Target, an HMA domain-containing protein from Polynucleobacter: MNEIHLNVQDMESQACIKSITKALQDLHGVKSVHVDIQSGRVEITRTVDKSDDLIHALDAVGYPSSLDLDEQ

Starting binder, a nanobody (VHH): QVQLQESGGGSVQAGGSLTLSCAASGYISSNSEIGWFRQAPGKENEGVAAIVLESGSITYADSVKGRFTISRDNAKDTVYLRMNSLKPEDTAIYYCASYRFNPATRTARMYWGQGTQVTVSS

Structure prediction before any mutation:
Amino acid sequence: MNEIHLNVQDMESQACIKSITKALQDLHGVKSVHVDIQSGRVEITRTVDKSDDLIHALDAVGYPSSLDLDEQ
Amino acid sequence: QVQLQESGGGSVQAGGSLTLSCAASGYISSNSEIGWFRQAPGKENEGVAAIVLESGSITYADSVKGRFTISRDNAKDTVYLRMNSLKPEDTAIYYCASYRFNPATRTARMYWGQGTQVTVSS
């Protein structure tokens, strides 16, 4: 099981949590999502060690993001 | 961390019934919501039913109201989805999920299992 940490921009309200979760639920092997609105951090647990599809899915719904390399 | 294990999926004829189970392990806070969502091939995830553990408050999607019943067995940390009057449109992978939002820290945690297949033949 792999943990992927993203810094996500433009998280302003609780409503962003539903959009982020829905976008990630469809992606291969994603098993959990932890969202911290105040810090902009999103933590994903999944069965594969990939992040590019996560970042692209979030960008598509309006939440630009990048890997948090200090947490990898 | 929370682990969720679905079971009870299978194939049935239209009009039939199935009961899905979700066994939870690990710590689940009493203010958590546990529920079910489903994904049919080529479609978006659809929330089906959910129960808030502390209050017992239940919600259903309009598409399943009157046909599906969610329930909980606190002694075994198990949530059930009883599905009656099944239709071919109910064919999907069904996932158990838990959700908790902490308004004091503005954080959320969501987990879901591997899914269980339900197939309804006409």
């Amino acid at each position: 099981m792999n943990e992927i940490h993203l810094n996500v921009q433009d998280m302003e309200s609780q409503a962003c949590i539903k959009s982020i979760t829905k976008a990630l639920q469809d992606l291969h092997g994603v098993k959990s999502v932890h969202v911290d609105i105040q810090s902009g951090r999103v933590e994903i647990t999944r069965t594969v060690d990939k992040s590019d599809d996560l970042i692209h899915a979030l960008d598509a719904v309006g939440y630009p993001s990048s890997l948090d390399l200090d947490e990898q | 961390q929370v682990q969720l294990q679905e079971s009870g999926g299978g194939s049935v004829q239209a009009g039939g019934s199935l009961t899905l189970s979700c066994a939870a392990s690990g710590y689940i806070s009493s203010n958590s919501e546990i529920g079910w969502f489903r994904q049919a091939p080529g479609k978006e995830n659809e929330g089906v039913a959910a129960i808030v553990l502390e209050s017992g408050s239940i919600t259903y999607a309009d598409s399943v109201k009157g046909r599906f019943t969610i329930s909980r067995d606190n002694a075994k940390d198990t949530v059930y989805l009883r599905m009656n009057s099944l239709k071919p449109e109910d064919t999907a992978i069904y996932y158990c999920a838990s959700y908790r939002f902490n308004p004091a820290t503005r954080t959320a945690r969501m987990y879901w299992g591997q899914g269980t297949q339900v197939t309804v033949s006409s």

The site on the target comprises helix residues Q14, I17, T21 and Q25, a strand running from K31 to D36, and loop residues E12, S13, D26, V30, I37 and Q38. Numbering is sequential along each chain and follows no antibody scheme. All structures and outcomes here are computed predictions, not measurements.

Each step makes one edit in the binder's CDR3 loop and compares the result with the baseline, the best design so far. The first baseline is the starting nanobody, which has no reliably predicted position on the target.

Q: After Y to H at position 111, how well is the binder expected to bind?

A: Probably less well than before, so Y111 stays. The edit trades one aromatic ring for a smaller, more polar one. Neither version docks convincingly, so there are no contacts to explain the difference.

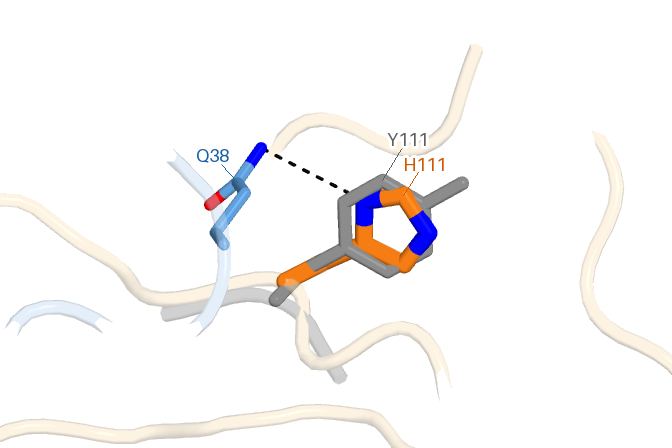
Y to H at position 111 near target Q38, with the old binder laid onto the new pose, the old side chain gray, the new one orange and target residues blue. Only one of the repeated predictions is pictured each time, with dashes for its possible hydrogen bonds; the text follows the consensus of the predictions, so the two can differ.

Q: With R to L at position 109, is the variant predicted to bind less well than the baseline?

A: No, it is predicted to bind better, and it becomes the baseline. A credible pose now emerges, with L109 resting against target H34 on the strand. A compact hydrophobic side chain plausibly suits the face of that ring better than a long, charged arginine.

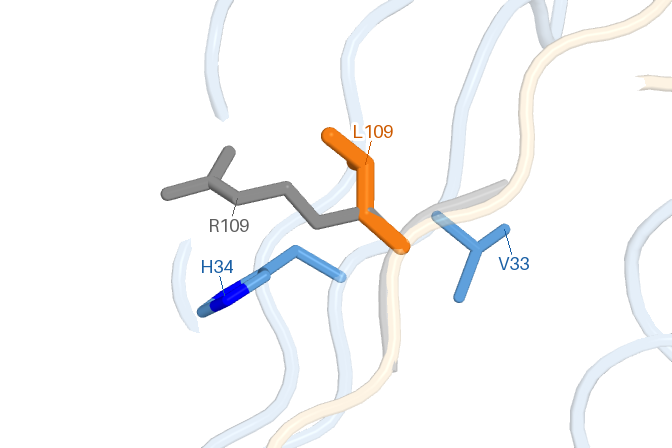
R to L at position 109, with target V33 and H34.

Q: What does F to N at position 101 do to the modelled affinity?

A: It falls sharply, and the edit is dropped. The binder's F101 lies against Q14 and I17 on the target helix, whereas with N101 the complex has no dependable pose. A small polar amide probably cannot replace the broad nonpolar surface that the ring offers the isoleucine.

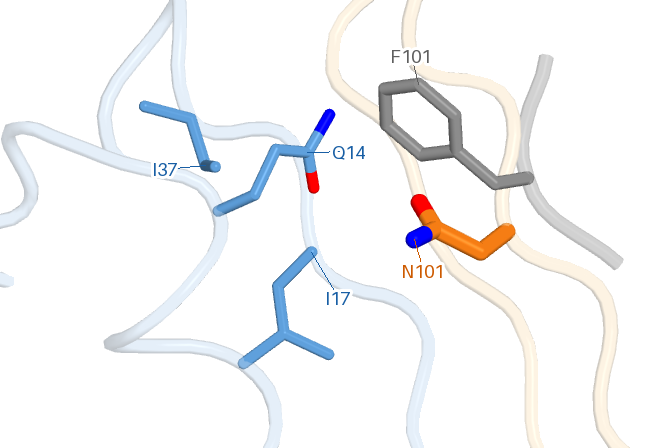
F to N at position 101, with target Q14, I17 and I37.

Q: How does the variant with M to E at position 110 bind, compared with the baseline?

A: It is predicted to bind far more weakly, so M110 remains. The methionine touches target T21, and its backbone hydrogen-bonds to the backbone of target V33. With glutamate, the placement becomes uncertain. This position sits where helix and strand meet, and partly burying a charge there is likely to be costly.

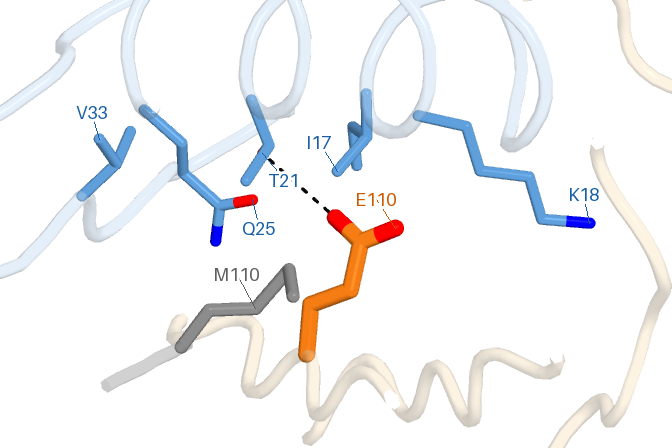
M to E at position 110, with target I17, K18, T21, Q25 and V33.

Q: Does M to W at position 110 make a stronger binder in the model?

A: No, a much weaker one, and it is set aside. No trustworthy pose survives to show the contacts with target T21 and V33. Tryptophan is hydrophobic and uncharged, so the likely trouble is a large, rigid ring where the two backbones must come close.

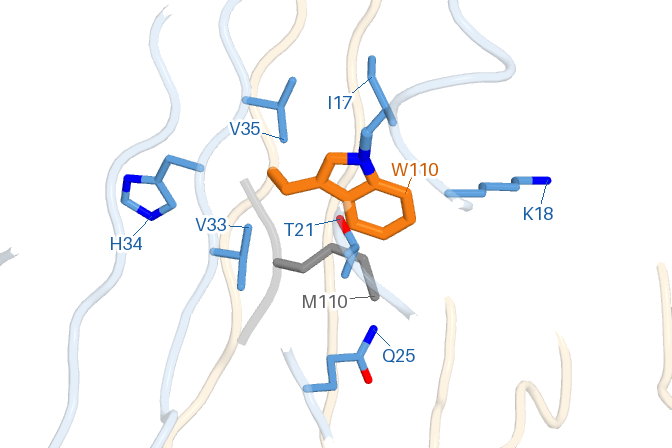
M to W at position 110, with target I17, K18, T21, Q25 and the strand from V33 to V35.

Q: After M to T at position 110, how well is the binder expected to bind?

A: Probably better than before, and T110 joins L109 in the baseline. Threonine keeps both the packing on target T21 and the backbone hydrogen bond to target V33, so the contacts alone do not explain the gain. It branches at the β-carbon, which tends to favor an extended backbone, and may therefore help the loop lie along the target strand.

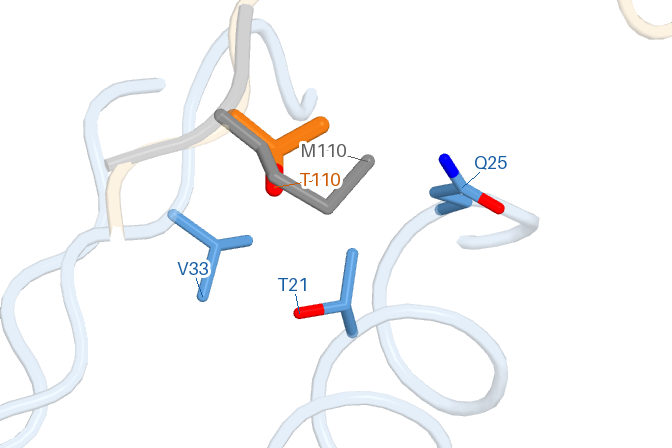
M to T at position 110, with target T21, Q25 and V33.

Q: With A to E at position 108, is the variant predicted to bind less well than the baseline?

A: Yes, far less well, so A108 stays. Its methyl group sits against target I17 while its backbone hydrogen-bonds to that of target V35. With glutamate, the model cannot place the binder with confidence. A longer, charged side chain probably fits poorly in this close, nonpolar spot.

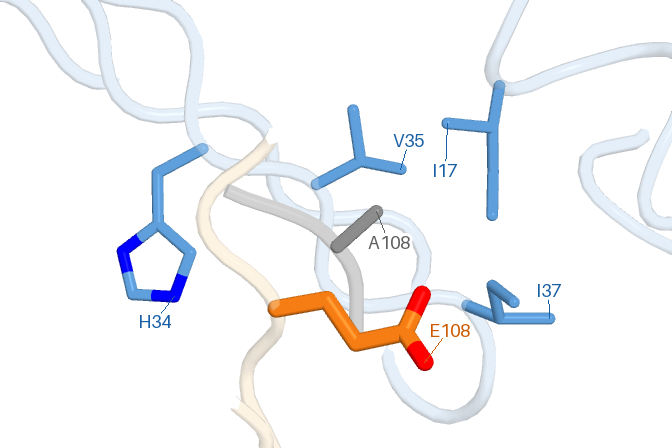
A to E at position 108, with target I17, H34, V35 and I37.

Q: What does Y to V at position 111 do to the modelled affinity?

A: It rises substantially, and V111 enters the baseline. Valine lies against target S32, as tyrosine does, but the surrounding framework contacts change. The binder's W112 gains packing on target T21. Meanwhile, binder F37 leaves target Q25, and hydrogen bonds from binder Q39 to target D26 and from binder N45 to target Q25 disappear.

One reading is that a small, β-branched residue lets the binder settle better along the strand than a ring does. That would fit the earlier result with histidine, although that variant has neither L109 nor T110.

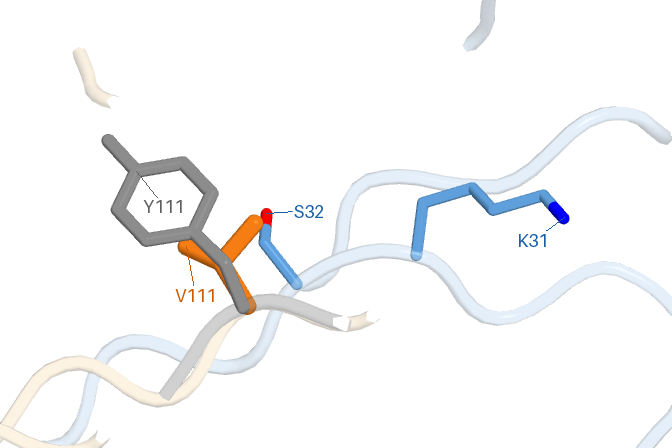
Y to V at position 111, with target K31 and S32.

Q: How does the variant with T to K at position 107 bind, compared with the baseline?

A: The prediction is much weaker binding, and T107 is retained. Threonine rests on target H34 and D36, while the lysine variant lacks a reliable pose. A salt bridge to the aspartate might seem attractive, but a nearby opposite charge does not guarantee one. The cause of the loss is unclear, though a positive charge may sit badly beside the histidine.

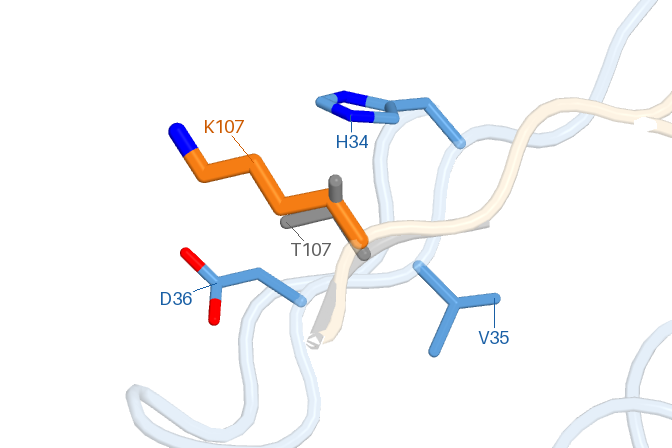
T to K at position 107, with target H34, V35 and D36.

Q: Does L to I at position 109 make a stronger binder in the model?

A: No, an equivalent one, so the baseline keeps L109. Isoleucine meets target H34 just as leucine does. This position seems to accept a medium-sized hydrophobic side chain regardless of where it branches.

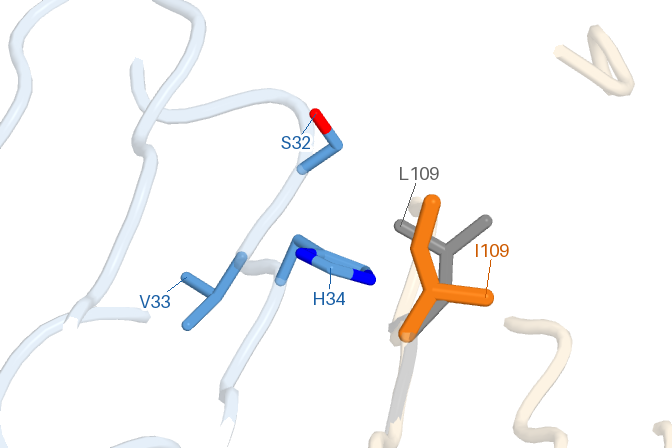
L to I at position 109, with target S32, V33 and H34.

Q: After A to D at position 108, how well is the binder expected to bind?

A: Probably far less well than before, and the edit is discarded. Alanine's fit against target I17 and its backbone bond to target V35 give way to an uncertain pose. Aspartate is shorter than glutamate, but it is still charged and larger than alanine, and either feature could be the obstacle.

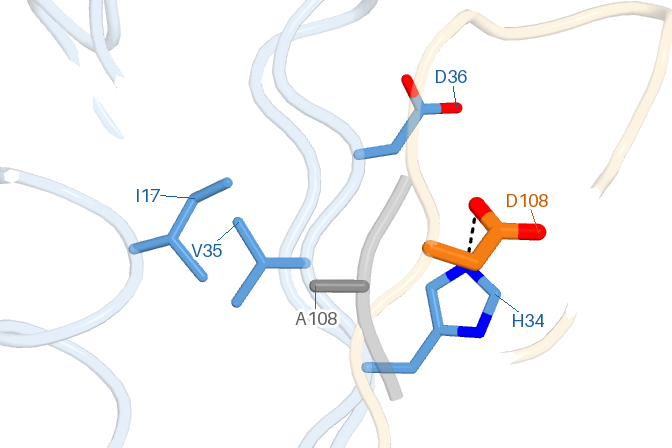
A to D at position 108, with target I17, H34, V35 and D36.

Q: With R to K at position 106, is the variant predicted to bind less well than the baseline?

A: No, about as well, and R106 stays in place. Both residues make a backbone hydrogen bond with target I37 and lean on target I37 and Q38 in the loop after the strand. Arginine's guanidinium group appears to offer nothing here that lysine cannot match.

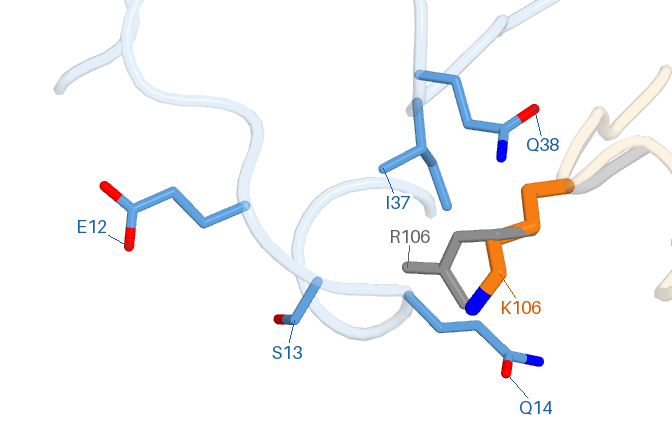
R to K at position 106, with target E12, S13, Q14, I37 and Q38.

Q: What does T to L at position 110 do to the modelled affinity?

A: It decreases, so T110 is kept. Leucine preserves the contact with target T21 and the backbone bond to target V33. Elsewhere, binder F37 regains target Q25, binder R106 hydrogen-bonds to the backbone of target E12, and binder W112 hydrogen-bonds to the backbone of target V30 but loses its packing on target T21.

Added contacts thus need not improve a design. Like methionine, leucine is larger than threonine and lacks its β-branch, so it may seat the loop less well.

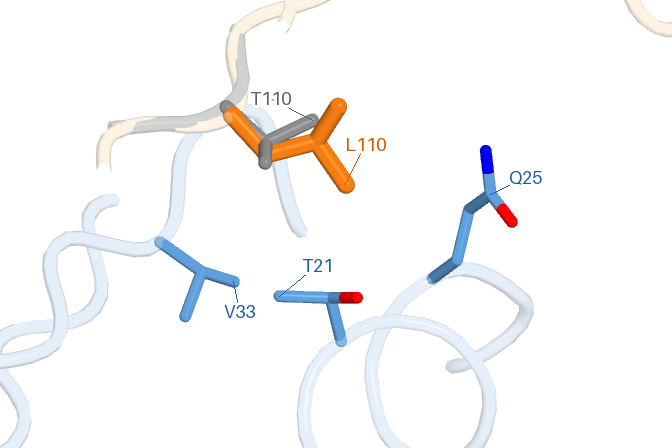
T to L at position 110, with target T21, Q25 and V33.

Q: How does the variant with R to A at position 106 bind, compared with the baseline?

A: It is predicted to bind about as well, leaving the baseline unchanged. Alanine no longer packs against target I37, but it keeps the backbone hydrogen bond to that residue and still touches target Q38. Together with the lysine result, this suggests that the position contributes mainly through its backbone and needs neither length nor charge.

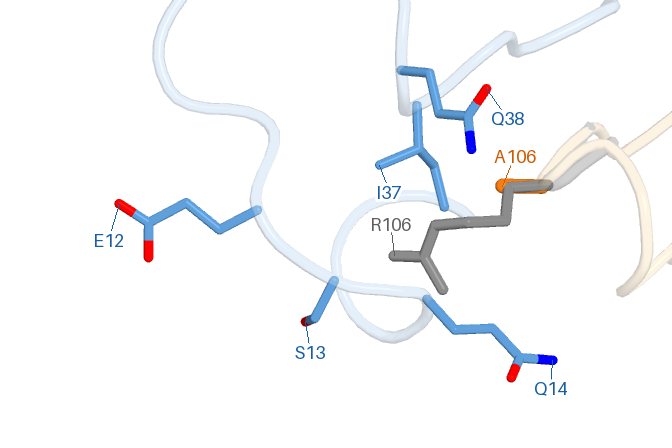
R to A at position 106, with target E12, S13, Q14, I37 and Q38.

Q: Does F to Q at position 101 make a stronger binder in the model?

A: No, a far weaker one, so F101 remains. Replacing the ring that covers target Q14 and I17 again leaves the pose unresolved. Glutamine reaches farther than asparagine without rescuing the design, which points to a need for nonpolar or aromatic surface beyond mere length.

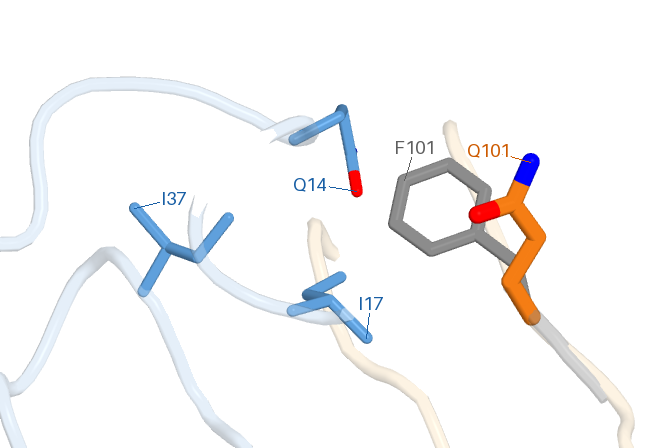
F to Q at position 101, with target Q14, I17 and I37.

Q: After Y to I at position 99, how well is the binder expected to bind?

A: Probably much less well than before, and Y99 is retained. Tyrosine only grazes target I17, and isoleucine makes no consistent contact with the target. So slight a contact hardly explains so large a loss. The tyrosine may instead help hold CDR3 in shape.

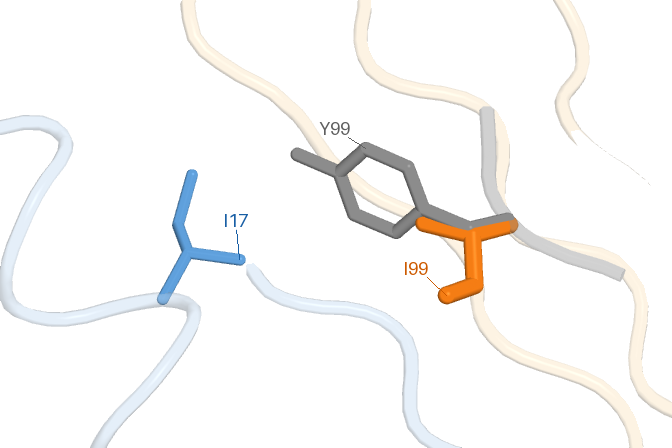
Y to I at position 99, with target I17.

Q: With T to Q at position 107, is the variant predicted to bind less well than the baseline?

A: No, about equally well, and the baseline keeps T107. Where threonine packs on target H34 and D36, glutamine hydrogen-bonds to both and still packs on D36. Binder R106 also gains a hydrogen bond to the backbone of target E12. These bonds may merely replace ones made with water. Since glutamine is tolerated, length alone is unlikely to explain the lysine result.

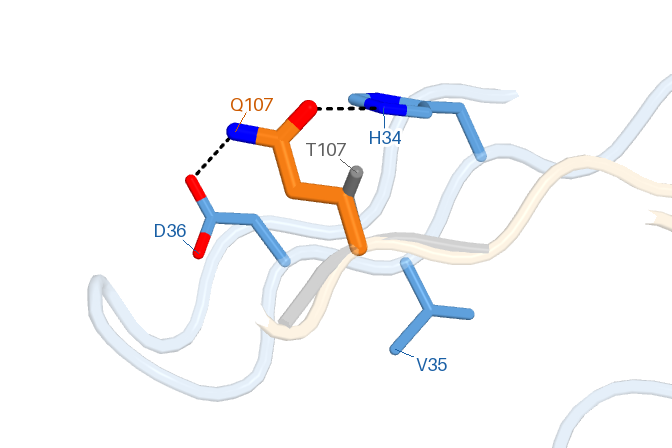
T to Q at position 107, with target H34, V35 and D36.

Q: What does T to G at position 110 do to the modelled affinity?

A: It drops steeply, and the edit is not kept. Threonine holds target T21 by packing and target V33 through the backbone, but the glycine variant has no convincing pose. Glycine could in principle make the same backbone bond, yet it offers no side chain to pack and probably leaves the loop too flexible.

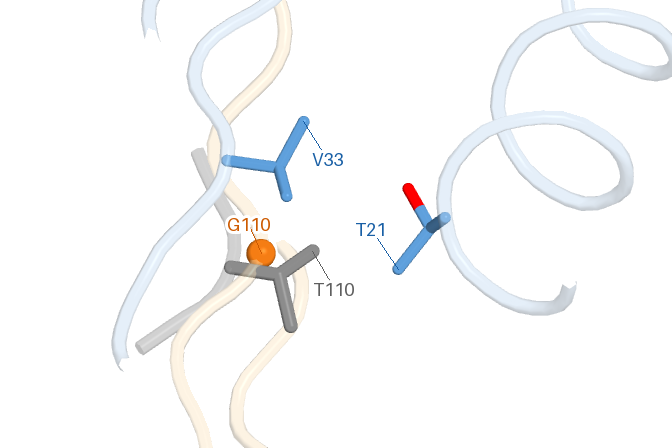
T to G at position 110, with target T21 and V33.

Q: How does the variant with A to R at position 108 bind, compared with the baseline?

A: It is predicted to bind far more weakly, so A108 stays. The pose in which alanine meets target I17 and pairs with target V35 is no longer supported. A positive side chain fares as poorly as the negative ones, which suggests that the spot tolerates little bulk or charge of either sign. These edits cannot separate the two causes.

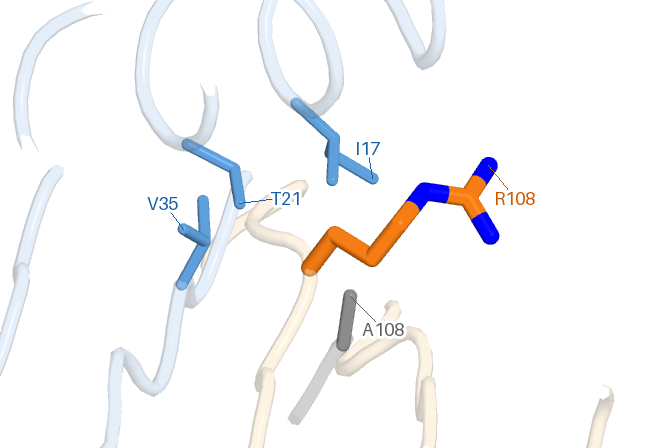
A to R at position 108, with the variant laid onto the earlier design's pose beside target I17, T21 and V35.

The best design overall carries R to L at position 109, M to T at position 110 and Y to V at position 111. It is predicted to bind far better than the starting nanobody, with moderate confidence in the interface.

Final binder: QVQLQESGGGSVQAGGSLTLSCAASGYISSNSEIGWFRQAPGKENEGVAAIVLESGSITYADSVKGRFTISRDNAKDTVYLRMNSLKPEDTAIYYCASYRFNPATRTALTVWGQGTQVTVSS

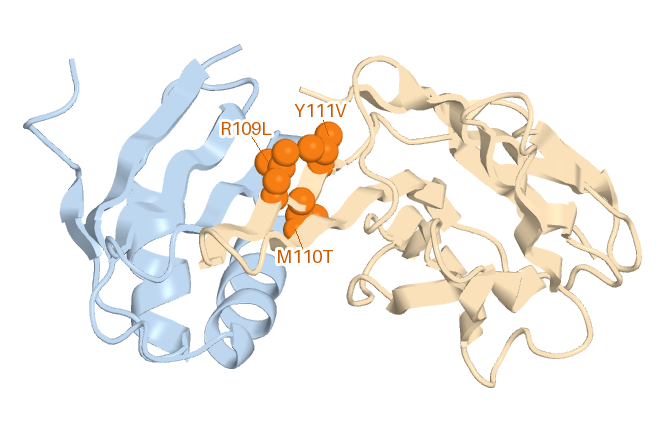
The whole final complex, with the target pale blue, the binder pale orange and the side chains that differ from the start shown as orange spheres.

The predictions favor a binder that lays an extended segment along this target's strand. Backbone hydrogen bonds join binder R106 to target I37, A108 to target V35, T110 to target V33 and W112 to target K31. Framework residue W112 also packs broadly against target T21, Q25 and V30 through V33, while binder Q1 and N45 hydrogen-bond to target S32 and D26, respectively. No step edits these framework residues, so their importance is untested.

On the side facing the target helix, the predictions favor alanine at binder position 108 against I17, compact threonine at 110 against T21, and phenylalanine at 101 over Q14 and I17, with tyrosine retained at 99. Along the target strand, they favor leucine or isoleucine at 109 on H34, valine at 111 on S32, and neutral, polar threonine or glutamine at 107 beside H34 and D36. Position 106 accepts arginine, lysine or alanine.

In these models, the choices to avoid are larger, charged residues at 108, polar amides at 101, lysine at 107 and isoleucine at 99. At 110, glutamate, tryptophan and glycine are strongly disfavored, and methionine and leucine fall short of threonine. Overall, the predictions reward side chains that appear to let the two backbones pair closely, more than they reward added contacts.